# Tuning a minibinder against an archaeal glutamine amidotransferase domain

The target was a glutamine amidotransferase domain-containing protein from Archaea.

Target sequence: MTTIPVVYVKGQYNHLIVRNLKELGVESKLLSPSVPLERLESMNPDALVMGGGPQSVRSPDQLTGELADAAQLIRQVKLPMLCICVTHQLLATAFGGVTEAARKPEFGPVEISVIDEGRILEGLGPSFTAWESHNDEVVKAPDGFHVLAKSNNCAIEAMRHDNRPIFGVQFHPEVSHTLKGVNLFKNFLRIVEENK

Starting minibinder: GFREEVEEAVRELKESEEDFEANVVFISGEKDGEIEFFDVVLRKENGKVRVFVYDEVYDVPESEVEAVLERYDDEVEELAQ

Backbone model:
Amino acid sequence: MTTIPVVYVKGQYNHLIVRNLKELGVESKLLSPSVPLERLESMNPDALVMGGGPQSVRSPDQLTGELADAAQLIRQVKLPMLCICVTHQLLATAFGGVTEAARKPEFGPVEISVIDEGRILEGLGPSFTAWESHNDEVVKAPDGFHVLAKSNNCAIEAMRHDNRPIFGVQFHPEVSHTLKGVNLFKNFLRIVEENK
Amino acid sequence: GFREEVEEAVRELKESEEDFEANVVFISGEKDGEIEFFDVVLRKENGKVRVFVYDEVYDVPESEVEAVLERYDDEVEELAQ
């Protein structure tokens, strides 16, 4: 049985991530970003998904409280990881990238163009519709990451670490308005199972 | 409250002639780093209705959605305090 907890960062869709994983036969729960690493390790997780939230992560001084705890998980956890929306942005900040206010914020359905499938976007190209809800965006991927997808208004809709199974997406694959969002979760699960 | 939001979601589901999804969540607390929550997800696709509630999934006719949700009235009442 594959176990993939979801880290709750106060977003409106975090429970849907749990639902998507459970529909795929994965054991999952919502966890606080402040969950002690020992407690997390006792669950024998195979991967981690970091949820979305309403916060801003444009500068290091905004990484306080739960955001600081989430950033610590991103840095310390050595498992496959998928970071969604604000935690995609946090992933960039944690590894030396840059997040800024979006010139053109995205809300609702947006066409995503696949640049590189990166395993996580396998079968979704050349483009797909995704649900967006963001005022900020990653403008520079960290060193050691590369860009997987873009939209007309957002240059980095998805990115991954070059060597580790660490992925970030700006859009919300967990909501039904993201067409083929379940396929993204299936791709992630396949990567997780290969990493065991 | 949560109950009123679920009732509204069911009404919207019944009024929709197209694919429909609504979700309602109540975050009840945190224990040992685990976030405690109760949610309902209603999904109508191609005229078929799937209800996600607690740890269960139900495939039912639209007319039976409320009956399924009523099985969890005690859980909902406890969360509302």

All structures and outcomes here were computed rather than measured, so read every effect on binding as a prediction.

## The binder's sheet and the target's H15 helix

Trial 1 made the binder swaps N23→S + D39→N, and the modelled interaction stayed about as strong. On strand 1, S23 kept the asparagine's hydrogen bond to target H15 and its contact with target L16. On strand 2, neutral N39 still lay against target H15 but gave up the salt bridge to target R19. Binder D55 paired with R19 instead, which may have compensated, although binder E21, V41 and R50 also lost contacts. The starting design remained the current lead.

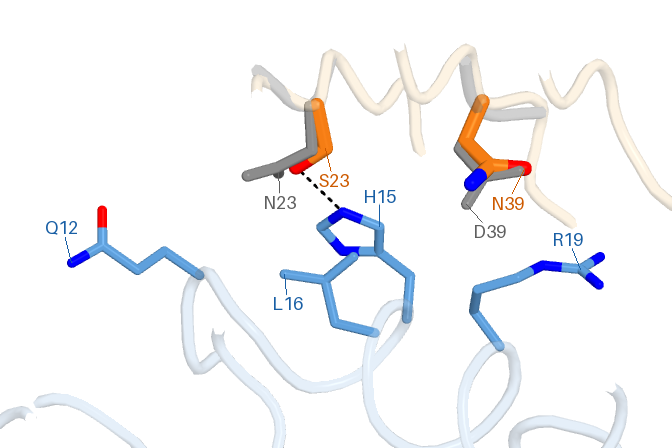
N23→S + D39→N beside target Q12, H15, L16 and R19, with old side chains in gray, new ones in orange and target residues in blue. Only one of the repeated predictions is pictured each time, with dashes for its possible hydrogen bonds; some don't hold up in repeat predictions, and the text doesn't count them.

Trial 2, G33→E + I35→W, ranked lower. Binder G33, in a loop, and I35, on strand 2, formed backbone-to-backbone hydrogen bonds with target S32 and L30 respectively, and both bonds survived. E33 added a salt bridge to target R39 and leaned on target S32, V35 and P36. W35 reached target K10 but lost the isoleucine's contact with target L31. The large ring may have fitted this spot less well than a compact, branched side chain, though either swap could have been responsible.

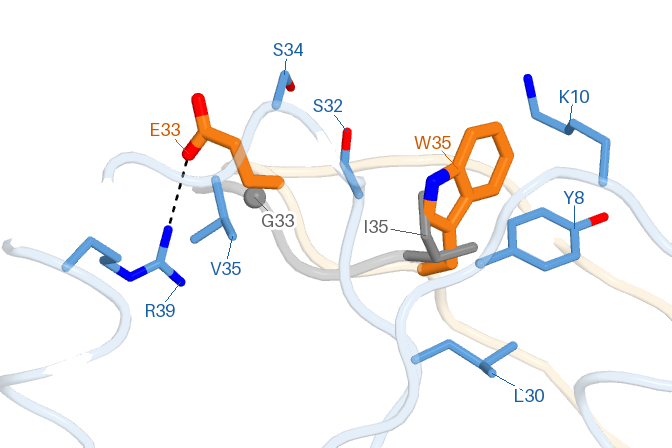
G33→E + I35→W among target Y8, K10, L30, S32, V35 and R39.

Trial 3, N23→E + E34→K, was predicted to destabilize the complex greatly. The binder could no longer be placed reliably, so only the old contacts offered clues. E34 on strand 2 had formed a salt bridge with target K29, and lysine would set two positive charges side by side. Glutamate at 23 would push a longer, charged group into the space by target H15 and L16.

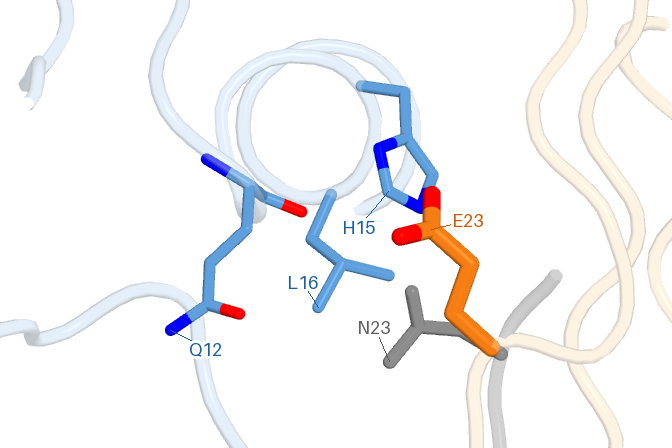
N23→E laid onto the earlier design's pose, near target Q12, H15 and L16.

With E21→R + I35→Q, trial 4 ranked far lower, again without a trustworthy binding arrangement. E21 on strand 1 had hydrogen-bonded to target S176, while I35 had nestled among target Y8, L30, L31 and S32. A polar amide would plausibly be a poor partner for that largely hydrophobic patch, but its effect could not be separated from the charge reversal at 21.

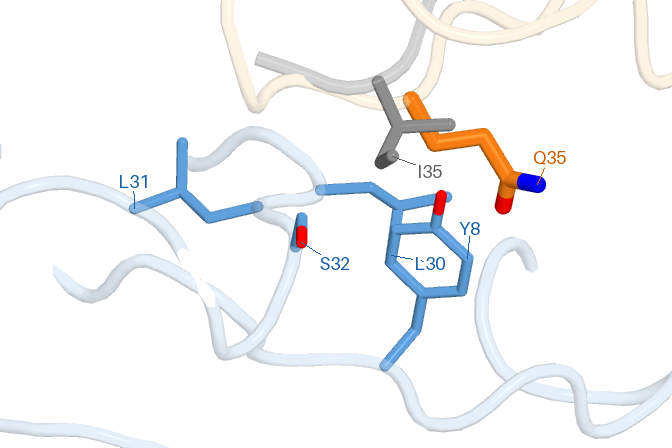
I35→Q with target Y8, L30, L31 and S32.

Trial 5 combined V25→F + Y54→G and ranked about level with the current lead. V25 on strand 1 had touched target H15, and phenylalanine extended to target Y8 as well. Loop residue 54 bonded to target R19 through its backbone, so glycine could make the same bond as tyrosine. Neither swap was kept.

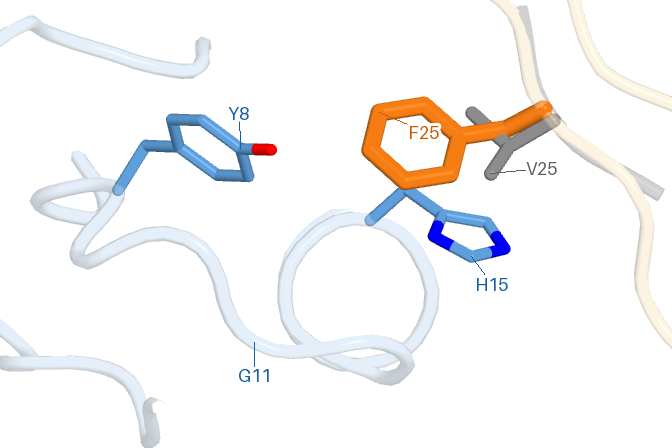
V25→F next to target Y8, G11 and H15.

## Around target R19 and E23

Trial 6, F20→H + F52→W, was predicted to stabilize the complex. F52 on strand 3 had rested against target R19 and E23, neighbours on one face of the helix. Tryptophan kept that packing and added a hydrogen bond to E23. An indole suits such a site because it can cover the aliphatic stems of charged side chains while offering an NH to a carboxylate.

Elsewhere, binder E21 gained a hydrogen bond to the backbone of target S176, while the salt bridges from binder R43 to target E23 and from binder D55 to target K22 disappeared. Position 20 on strand 1 had no lasting target contact before or after, making W52 the likelier, though unproven, source of the gain. This variant became the current lead.

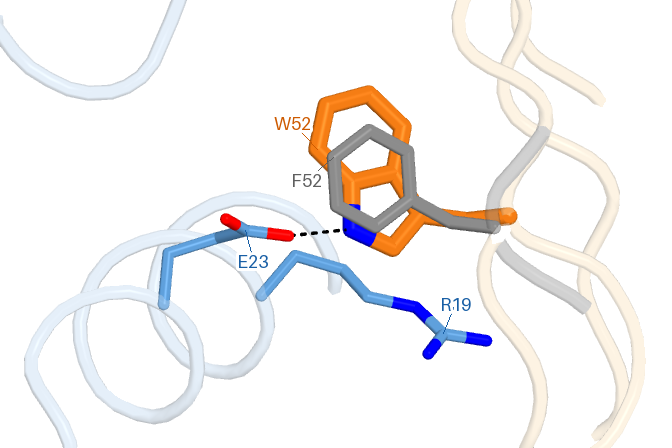
F52→W beside target R19 and E23.

In trial 7, V41→I + E56→D left the ranking essentially unchanged. On strand 2, the extra carbon of I41 let it touch target R19 as well as L16, while position 56 on strand 4 stayed out of the interface. Binder D55 gained salt bridges to target R19 and K22, but W52 stopped packing against R19 and E21 lost its bond to the target S176 backbone. Gains and losses may have cancelled, and the current lead stood.

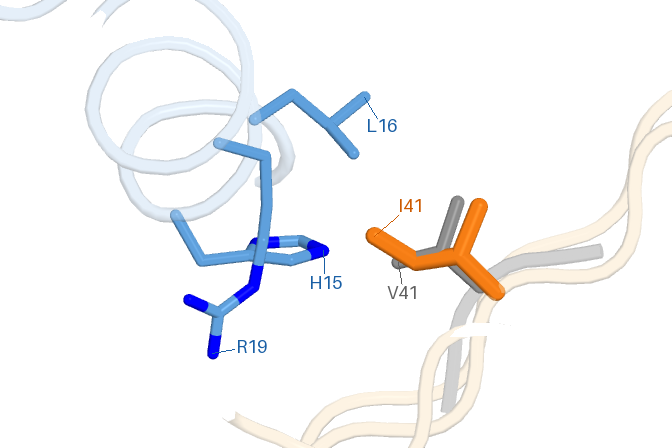
V41→I facing target H15, L16 and R19.

## Target K29 and R39, and the helix face

Trial 8 introduced E34→Q + F37→W, and the modelled interaction got weaker. Q34 still lay along target K29, and it newly touched target L31 and hydrogen-bonded to target R39, but the K29 salt bridge went with the charge. F37 on strand 2 had spanned target H15 and L30, and tryptophan also reached target V18. The missing charge, the added bulk or both apparently outweighed the new contacts.

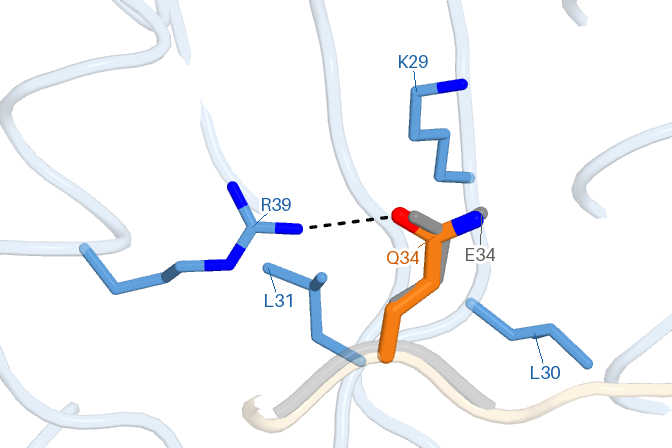
E34→Q with target K29, L30, L31 and R39.

Trial 9, D32→S + R50→V, ranked lower. Loop residue D32 had only grazed target V35 and R39, and serine just brushed R39. The clearer change came on strand 3, where R50 had formed a salt bridge with target E23 and the short, uncharged valine made no consistent contact. That loss was a plausible cause, even though binder R43 and D55 recovered their salt bridges to target E23 and K22.

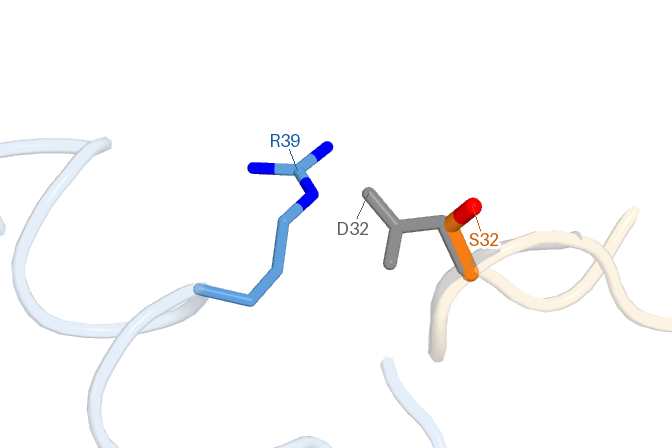
D32→S near target R39.

Trial 10 paired V24→A + V41→I, and the modelled interaction got stronger. I41 again added target R19 to valine's contact with target L16, whereas position 24 on strand 1 did not steadily engage the target in either form. Binder D55 regained its salt bridge to target K22, but D39 lost its bridge to target R19 and E21 its bond to the target S176 backbone.

Since V41→I had brought no net gain alongside E56→D, the accompanying swap seemed to matter, but the contacts did not show why. A24 and I41 both joined the current lead.

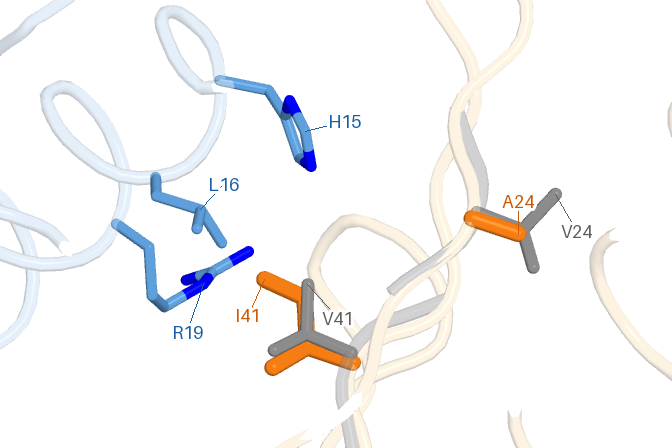
V24→A + V41→I shown with target H15, L16 and R19.

Trial 11, D39→T + W52→D, was predicted to destabilize the complex severely. T39 preserved the contact with target H15, but D52 lost all of tryptophan's hold on target R19 and E23. Binder Y54 also lost its backbone bond to R19, and that arginine now paired with binder E21 and sat close to the like charge of binder R43. Aspartate offers little packing surface and should repel E23, so position 52 was the main suspect.

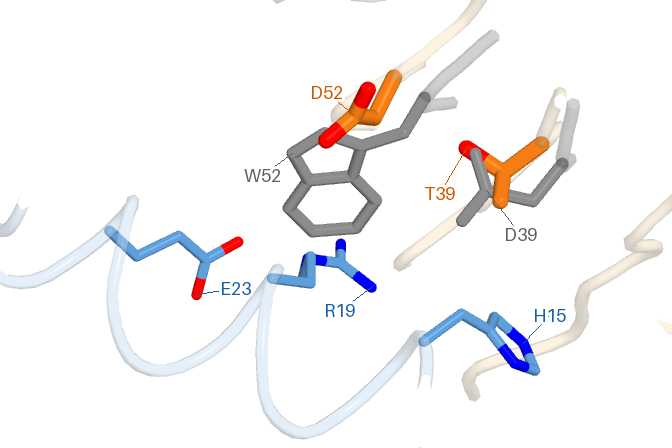
D39→T + W52→D opposite target H15, R19 and E23.

## The loop around target S32

In trial 12, E21→A + G33→T ranked lower. T33 retained the backbone pairing with target S32, touched target V35 and hydrogen-bonded to target R39, but binder E30 lost its own hydrogen bond to S32. Alanine at 21 hardly reached target S176, where glutamate had packed. Either change could have been costly, and as in trial 2, new contacts at 33 did not bring a net gain.

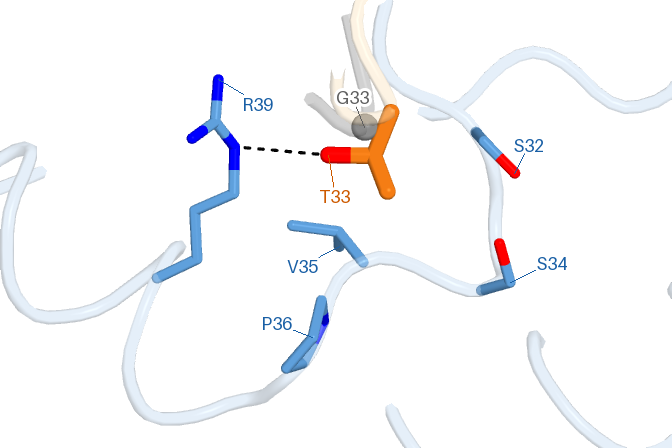
G33→T beside target S32, S34, V35, P36 and R39.

Trial 13 brought D32→E + I35→W, and the modelled interaction got much weaker. Position 32 made the same backbone hydrogen bond to target R39 with either acid. W35 once more traded target L31 for K10, and gains elsewhere, including a salt bridge from binder E34 to target R39, did not rescue the design. Tryptophan had now fared badly with two different partner swaps, suggesting that the site preferred isoleucine's shape.

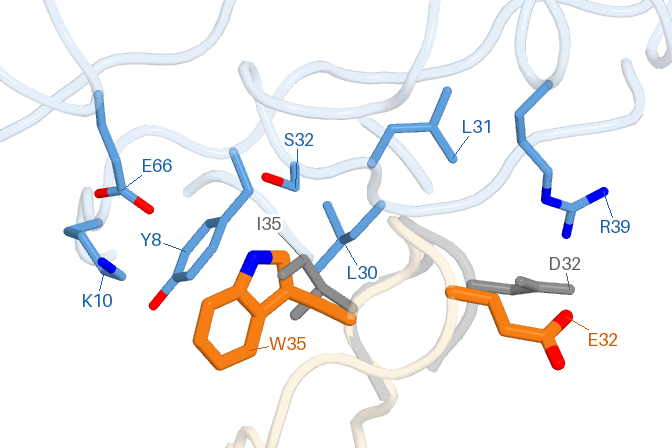
D32→E + I35→W among target Y8, K10, L30, L31, S32 and R39.

## Between target H15 and L30

Trial 14, N23→S + F37→Y, ranked higher. S23 kept the hydrogen bond to target H15 and now packed against that histidine rather than target L16. Y37 bridged target H15 and L30 as phenylalanine had, with no hydrogen bond to the target seen for its hydroxyl.

Binder I41 also came against H15, E30 settled against target S32, and E21 regained its bond to the target S176 backbone. This pattern suggested a closer seating of the sheet. N23→S had been part of a neutral pair in trial 1, but in a different background, so neither swap could take sole credit. Both were carried into the current lead.

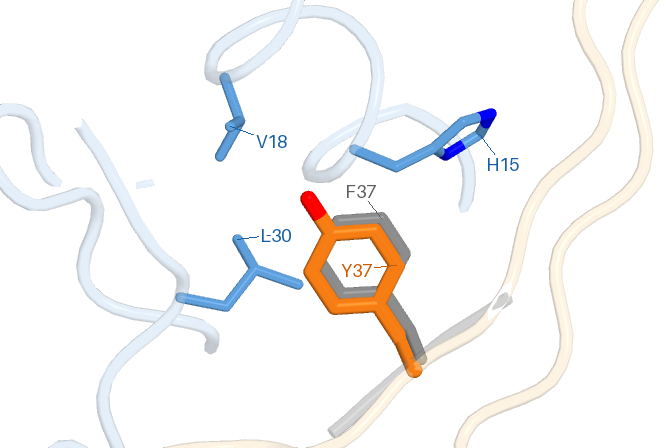
F37→Y with target H15, V18 and L30.

Trial 15, E21→N + Y37→W, was predicted to destabilize the complex sharply. The shorter N21 touched target S176 but no longer bonded to its backbone. W37 added target V18 to H15 and L30, while binder W52 lost its packing on target R19 and E23 and its hydrogen bond to the latter. Salt bridges from binder D39 and R43 to those residues returned but did not make up the difference. A bulkier ring at 37 may have shifted the sheet, although W52 had kept its contacts when W37 appeared in trial 8.

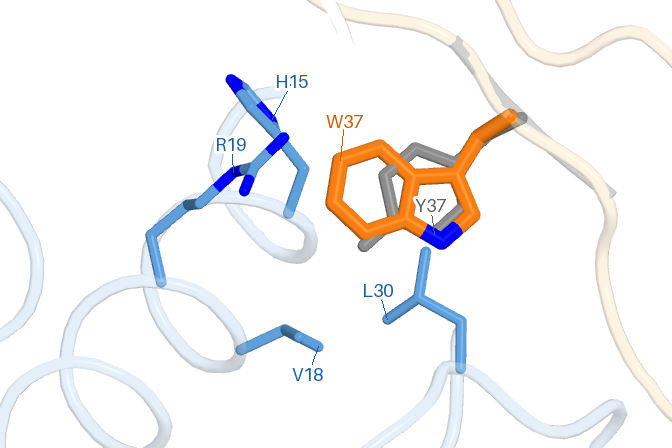
Y37→W near target H15, V18, R19 and L30.

With E30→R + Y37→R, trial 16 ranked far lower, and no dependable binding mode emerged. E30 on strand 1 had touched and hydrogen-bonded to target S32, and Y37 had covered target H15 and L30. The swaps removed that ring and added positive charge opposite a surface already rich in lysine and arginine, and either effect might explain the result.

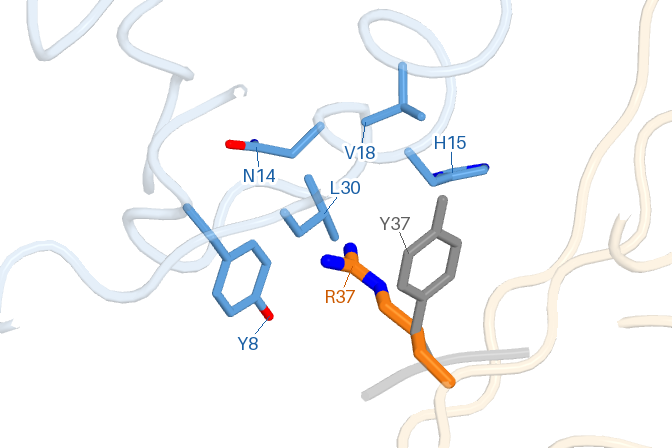
Y37→R laid onto the earlier design's pose, with target Y8, N14, H15, V18 and L30.

## The whole interface

The best design overall came from trial 14 and carried F20→H + N23→S + V24→A + F37→Y + V41→I + F52→W. It ranked far higher than the start, and its interface was predicted with confidence.

Final minibinder: GFREEVEEAVRELKESEEDHEASAVFISGEKDGEIEYFDVILRKENGKVRVWVYDEVYDVPESEVEAVLERYDDEVEELAQ

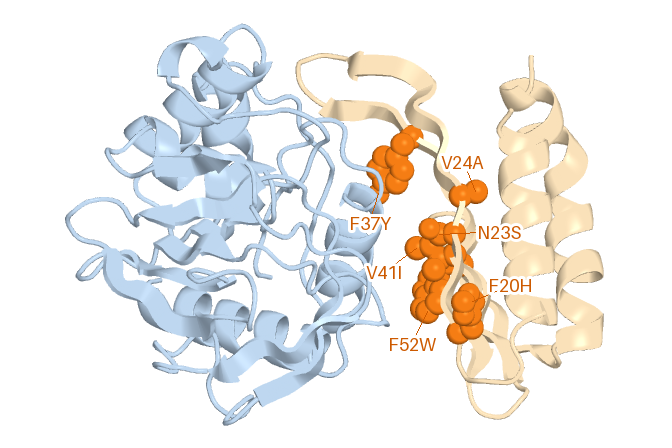
The final complex, with the target in pale blue, the binder in pale orange and side chains that differ from the start as orange spheres.

Along the target helix, the predictions favored a binder with tryptophan at 52, covering target R19 and E23 and hydrogen-bonding to the glutamate. They also favored a single aromatic ring at 37 between target H15 and L30, a small neutral hydrogen-bonding residue at 23 for H15, and a branched aliphatic residue at 41 over target L16.

At the target's K29–S32 loop, the preferred designs kept backbone pairing through binder G33 and I35, with the isoleucine against target Y8, L30 and L31. Acidic binder residues completed the interface: E34 for target K29 and R39, D55 for target R19 and K22, E30 for target S32 and E21 for target S176.

The predictions disfavored binders with tryptophan or glutamine at 35, tryptophan or arginine at 37, aspartate at 52, or glutamate at 23, along with those that replaced G33, R50 or the glutamates at 21, 30 and 34. Because the swaps came in pairs, each single-position preference remained an inference, with tryptophan at 35 and 37 among the repeated warnings. Larger side chains often touched more of this target without ranking higher, so the predictions favored matching size and charge to each site over simply adding contacts.